# Side-chain swaps in a minibinder against an isochorismatase-like domain-containing protein

The target was an isochorismatase-like domain-containing protein.

Target sequence: MAQIIKNAALLVMDMQAGILRNLPDATSLINNTVKAITTARDNKIPIIYVVVGFRSNMPEISNNNKAFTASKERFANVDMNEFMKIETALAPQPNDITVVKRRFSAFTGSDLEVILRAKNIQQVVLTGISTSGVVLSTVREAADKDYQIAVLSDCCADTDDEVHRVLCTKIFPRQADVITVDEWKNTINQ

Starting binder sequence: MTEAEREVLEAAKAFLREMGVIPSERSLRRLVRAGIRRRGSTDLSDRDLARELAERYYFVRLF

All structures and effects on binding were computed, not measured.

(1) The combination S24H, S27Y, Y57K and V60N was strongly disfavored relative to the starting design. Binder Ser24, Ser27 and Tyr57 had hydrogen-bonded to the target stretch from Thr159 to Asp161, while Val60, in the third helix, had rested against target Ile19, Asn22, Ile129 and Thr159. The variant could not be placed reliably on the target, so no single swap could be blamed.

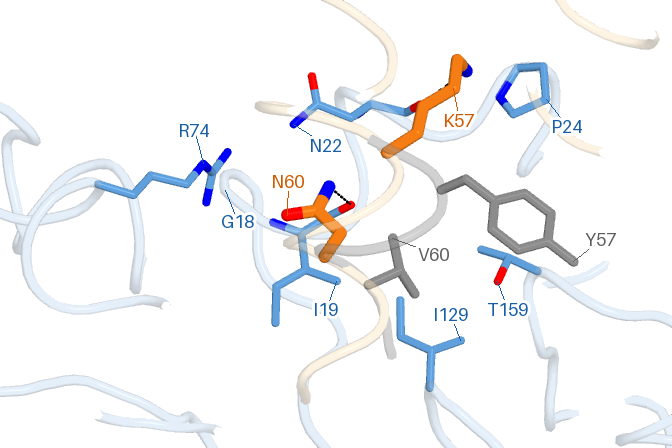
V60N and Y57K near target Ile19, Asn22, Ile129 and Thr159, with old side chains in gray, new ones in orange and target residues in blue. Dashes in these pictures mark polar contacts in a single prediction; the discussion ignores those that don't recur across predictions.

(2) Swapping in I36V and R61Y was predicted to impair binding. Binder position 36 made no lasting contact in either form, and position 61 only grazed the target. Elsewhere some packing was gained, but binder Arg26 and Ser27 lost their polar bonds to target Asp161, a possible indirect cause.

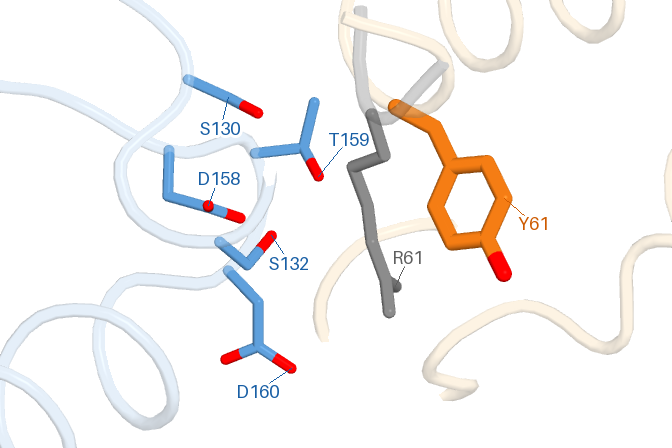
R61Y beside target Ser130, Thr159 and Asp160.

(3) The calculation disfavored R30E with V60I. In the binder's second helix, Glu30 brought a negative charge close to target Asp161, where repulsion would be expected. Binder Ile60 kept most of the valine's contacts but exchanged target Ile19 for Leu23. The charge offered the simpler explanation, although the extra bulk may also have mattered.

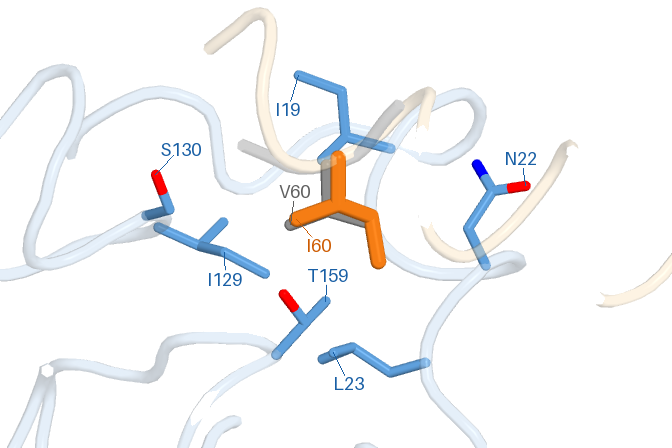
V60I among target Ile19, Leu23, Ile129 and Thr159.

(4) A design carrying S24G and V60E was predicted to impair binding severely, and it yielded no reliable complex. Glycine removed the hydroxyl of binder Ser24, a hydrogen-bond partner of target Asp161. Glutamate put a charge where valine had lain against target Ile19 and Ile129, which, like the first design, suggested that this site tolerated polar groups poorly.

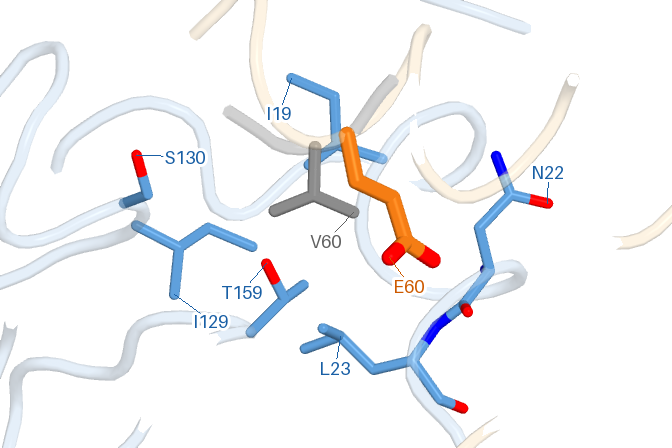
V60E with target Ile19, Asn22, Ile129 and Thr159.

(5) L31Q and E55W were favored by the calculation and replaced the start as the best design so far. Binder Gln31 preserved the leucine's contact with target Pro24 and added a hydrogen bond to the backbone of target Asn22. Binder Trp55 lay against target Arg74, whose salt bridge passed from binder Glu55 to Glu52. Binder Leu62 and Phe63 also gained contacts with target Ala67 and Phe68, respectively. Either swap could have supplied the benefit.

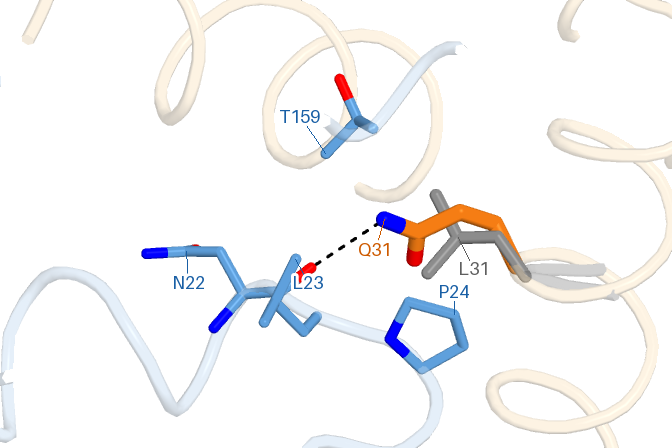
L31Q next to target Asn22, Leu23 and Pro24.

(6) Adding S27M and Q31Y was predicted to improve binding, and both were carried forward. In the binder's second helix, Met27 gave up the serine's hydrogen bond and instead packed against target Thr159 and Asp161. Binder Tyr31 retained the bond to the backbone of target Asn22 while contacting Asn22, Pro24 and Thr159. The broader packing probably outweighed the polar losses, which included a salt bridge from binder Arg30 to target Asp161.

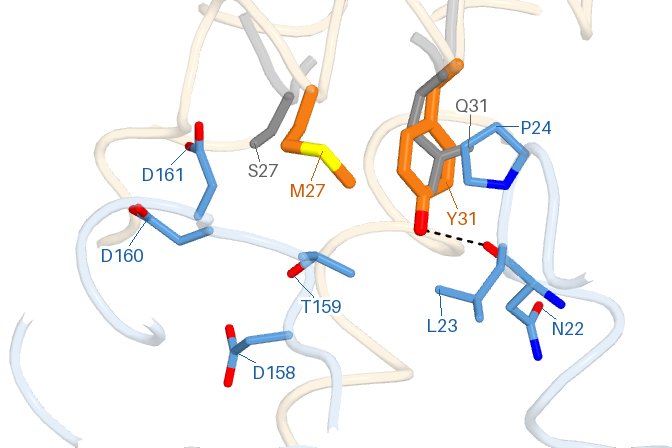
Q31Y and S27M with target Asn22, Pro24, Thr159 and Asp161.

(7) Together, Y31F, W55Y, R61T and F63E were strongly disfavored. The binder's terminal Phe63 had sat in a hydrophobic pocket of target Ile19, Val52, Phe68, Phe75 and Phe83. Glu63 kept the backbone hydrogen bond to target Val134 and formed a salt bridge with Arg74, but lost most of that packing and approached the like-charged target Asp14. This was plausibly the main cost, although binder Phe31 also lacked the bond to target Asn22, and binder Tyr55 made no stable contact. Binder position 61 remained peripheral.

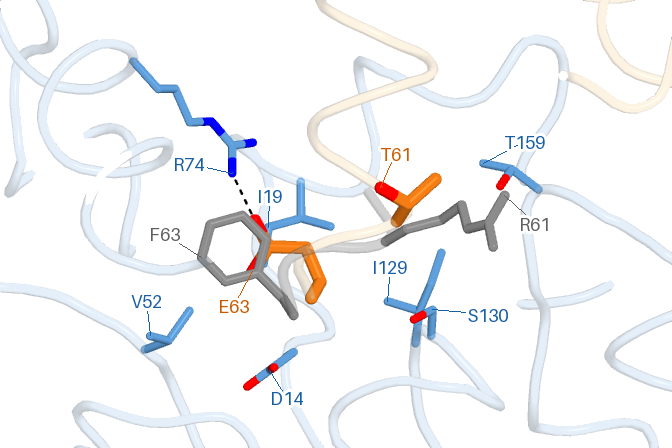
F63E and R61T near target Asp14, Ile19, Arg74 and Ser130.

(8) F59M with R61Y left predicted binding essentially unchanged, and the pair was not adopted. Binder Met59 maintained the phenylalanine's contacts with target Phe75 and Phe83 and also reached Asn22, suggesting that a flexible nonpolar chain could stand in for the ring. Binder Tyr61, like the arginine, only brushed the target.

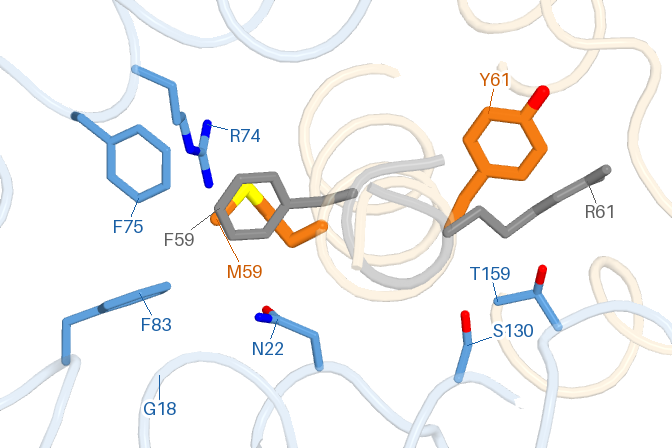
F59M and R61Y with target Asn22, Phe75, Phe83 and Ser130.

(9) The swaps Y58W and F63Y were predicted to impair binding. Binder Trp58 touched target Ala70 as the tyrosine had. Binder Tyr63 stayed against target Ile19, Val52 and Phe68 but no longer met Phe75 or Phe83. The contacts thus pointed to position 63, where an added hydroxyl may have fitted the nonpolar pocket poorly.

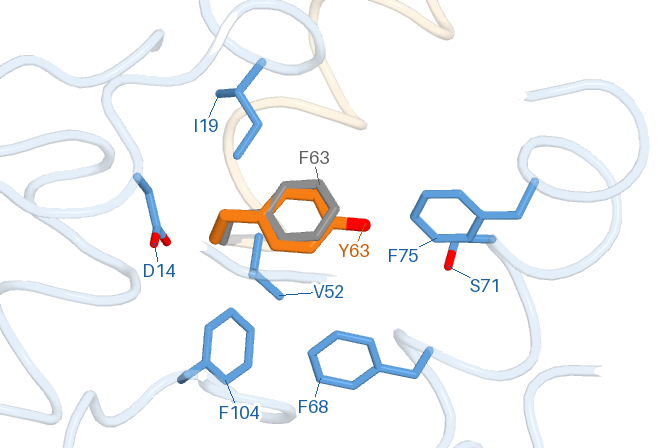
F63Y among target Ile19, Val52, Phe68 and Phe75.

(10) For Y31H with V60Q, the calculation predicted a large loss of binding and gave no dependable placement. Histidine shortened the binder side chain that had spanned target Asn22, Pro24 and Thr159, while glutamine introduced an amide where valine had met target Leu23 and Ile129. Asparagine, glutamate and glutamine at binder position 60 had now all accompanied the same result, though never as lone swaps.

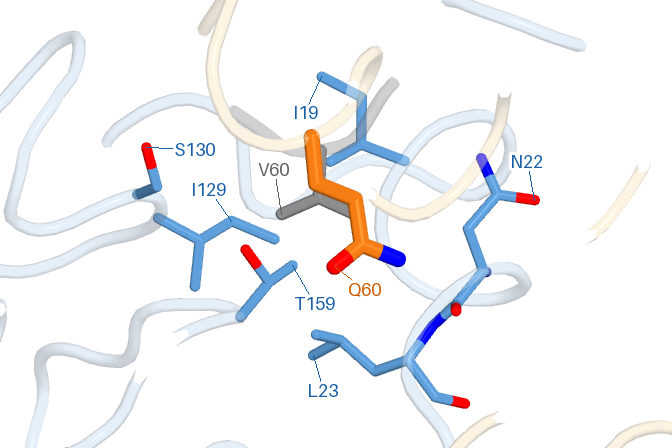
V60Q beside target Asn22, Leu23, Ile129 and Thr159.

(11) E52D and L62I were disfavored relative to the best design so far. Binder Asp52, a methylene shorter than glutamate, scarcely reached target Arg74, and the salt bridge disappeared. Binder Ile62 kept the contact with target Ala67 but traded Ser71 for Phe104. Both swaps conserved chemical character, so reach or shape presumably made the difference.

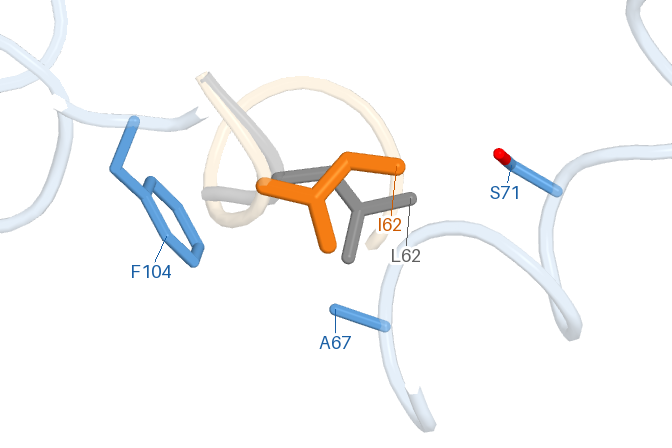
L62I with target Ala67, Ser71 and Phe104.

(12) The aromatic swaps Y57F, Y58W, F59Y and F63Y were predicted to impair binding greatly. Without a hydroxyl, binder Phe57 lost the hydrogen bond to the backbone of target Thr159, and binder Trp58 made no persistent contact. Binder Tyr59 left target Phe75 and Phe83 for Ser71, Arg74 and the Ala70 backbone, while binder Tyr63 lost target Phe68. Tyrosine and phenylalanine therefore seemed not to be interchangeable here, although the individual costs were unresolved.

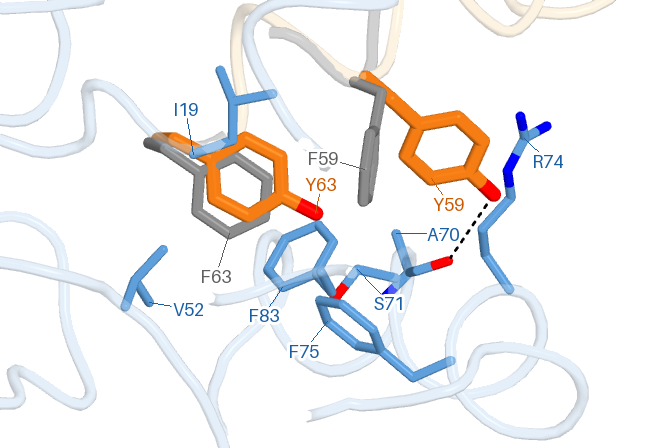
F63Y and F59Y near target Val52, Ala70, Arg74, Phe75 and Phe83.

(13) The set R26A, W55D, F59M and R61Y was favored and became the best design so far. Binder Asp55 formed a salt bridge with target Arg74 in place of the one from binder Glu52, and binder Tyr58 came to rest on the same arginine. Binder Ala26 gave up a salt bridge to target Asp161, while binder Met59 and Tyr61 behaved as in design 8. Because that pair had been neutral alone, the gain probably depended on W55D, R26A or both, with the new charge pair the more evident explanation.

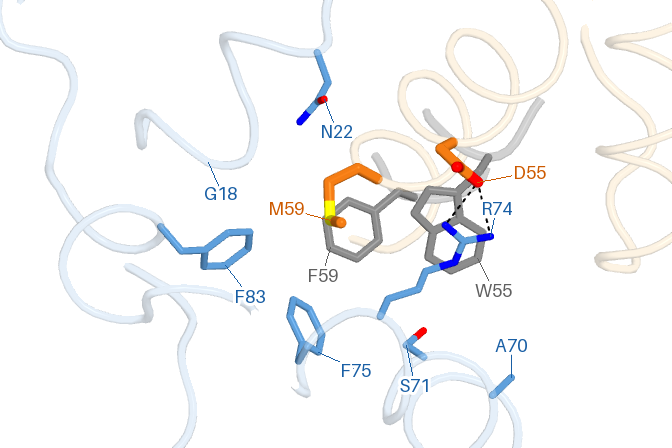
F59M and W55D with target Asn22, Arg74, Phe75 and Phe83.

(14) Introducing R30H and R56Y was predicted to impair binding. Binder His30 still touched target Pro24 but lacked the salt bridge to Asp161 that Arg30 had by then regained. Likewise, binder Tyr56 stayed against target Asn22 but lost the hydrogen bond to the Arg21 backbone. Packing alone apparently did not replace the polar reach of the arginines.

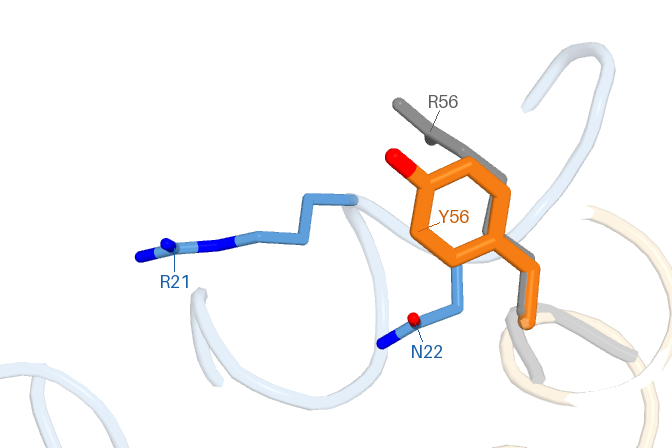
R56Y beside target Arg21 and Asn22.

(15) L9Y, E10A, T42S and D48A made no appreciable difference to predicted binding and were not retained. These binder positions lay in the first helix, a loop and the third helix, and none engaged the target consistently before or after the swaps.

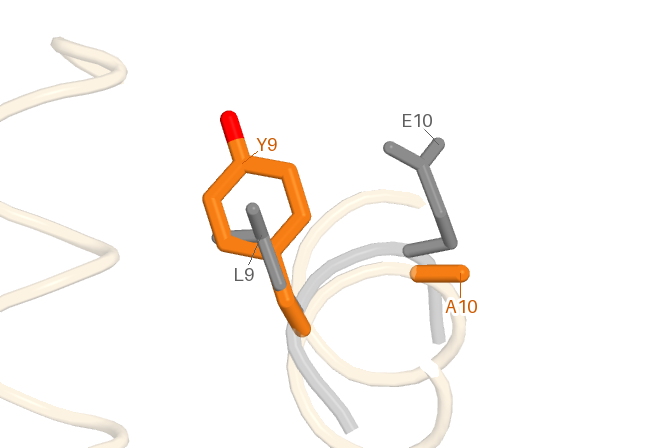
L9Y and E10A, with no target residue near enough to be drawn.

(16) The calculation strongly disfavored S24P, R30Q, R56H and Y58I. Each new binder residue kept its predecessor's packing partner, but Gln30 lost the salt bridge to target Asp161, and His56 the bond to target Arg21. Binder Met27 and Tyr31 also lost packing against target Pro24 and Asn22, respectively. Proline may have constrained the loop leading into the second helix, though its effect was not isolated.

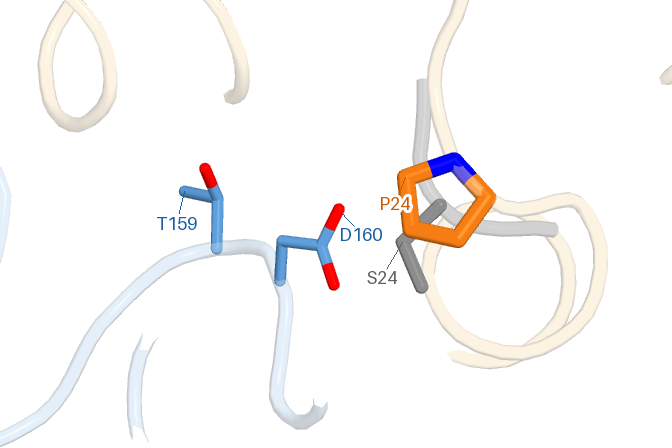
S24P next to target Thr159 and Asp160.

The best design overall was design 13, which carried R26A, S27M, L31Y, E55D, F59M and R61Y. It was predicted to bind far better than the start, with a confidently modelled interface.

Final binder sequence: MTEAEREVLEAAKAFLREMGVIPSEAMLRRYVRAGIRRRGSTDLSDRDLARELADRYYMVYLF

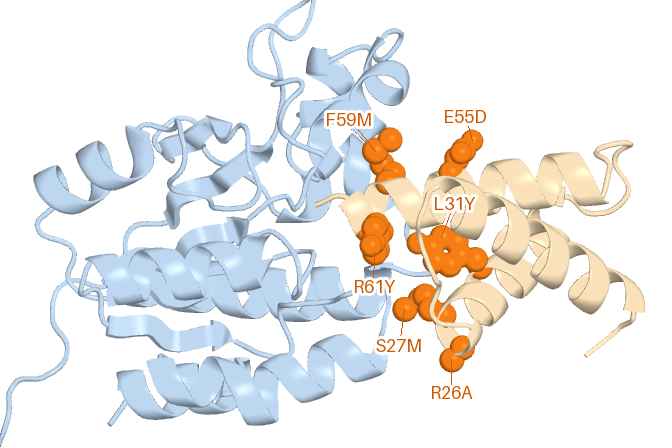
The final complex, with the target in pale blue, the binder in pale orange and side chains that differ from the start as orange spheres.

Although every swap was made alongside others, the predictions favored a nonpolar anchor at the binder's C-terminal end. This comprised phenylalanine at 63 in the pocket of target Ile19, Val52, Phe68, Phe75 and Phe83, valine at 60 against target Leu23 and Ile129, and methionine or phenylalanine at 59. In the second helix, they favored methionine at 27 with tyrosine at 31, covering target Asn22, Pro24 and Thr159.

Around this packing, the preferred binder offered an acidic partner for target Arg74 from position 55 or 52, arginine at 30 for target Asp161, and arginine at 56 and tyrosine at 57 for the target backbone at Arg21 and Thr159. Position 61 appeared to contribute little. The predictions argued against polar side chains at 60, a charge or hydroxyl at 63, an acid at 30 and, more tentatively, replacing serine at 24.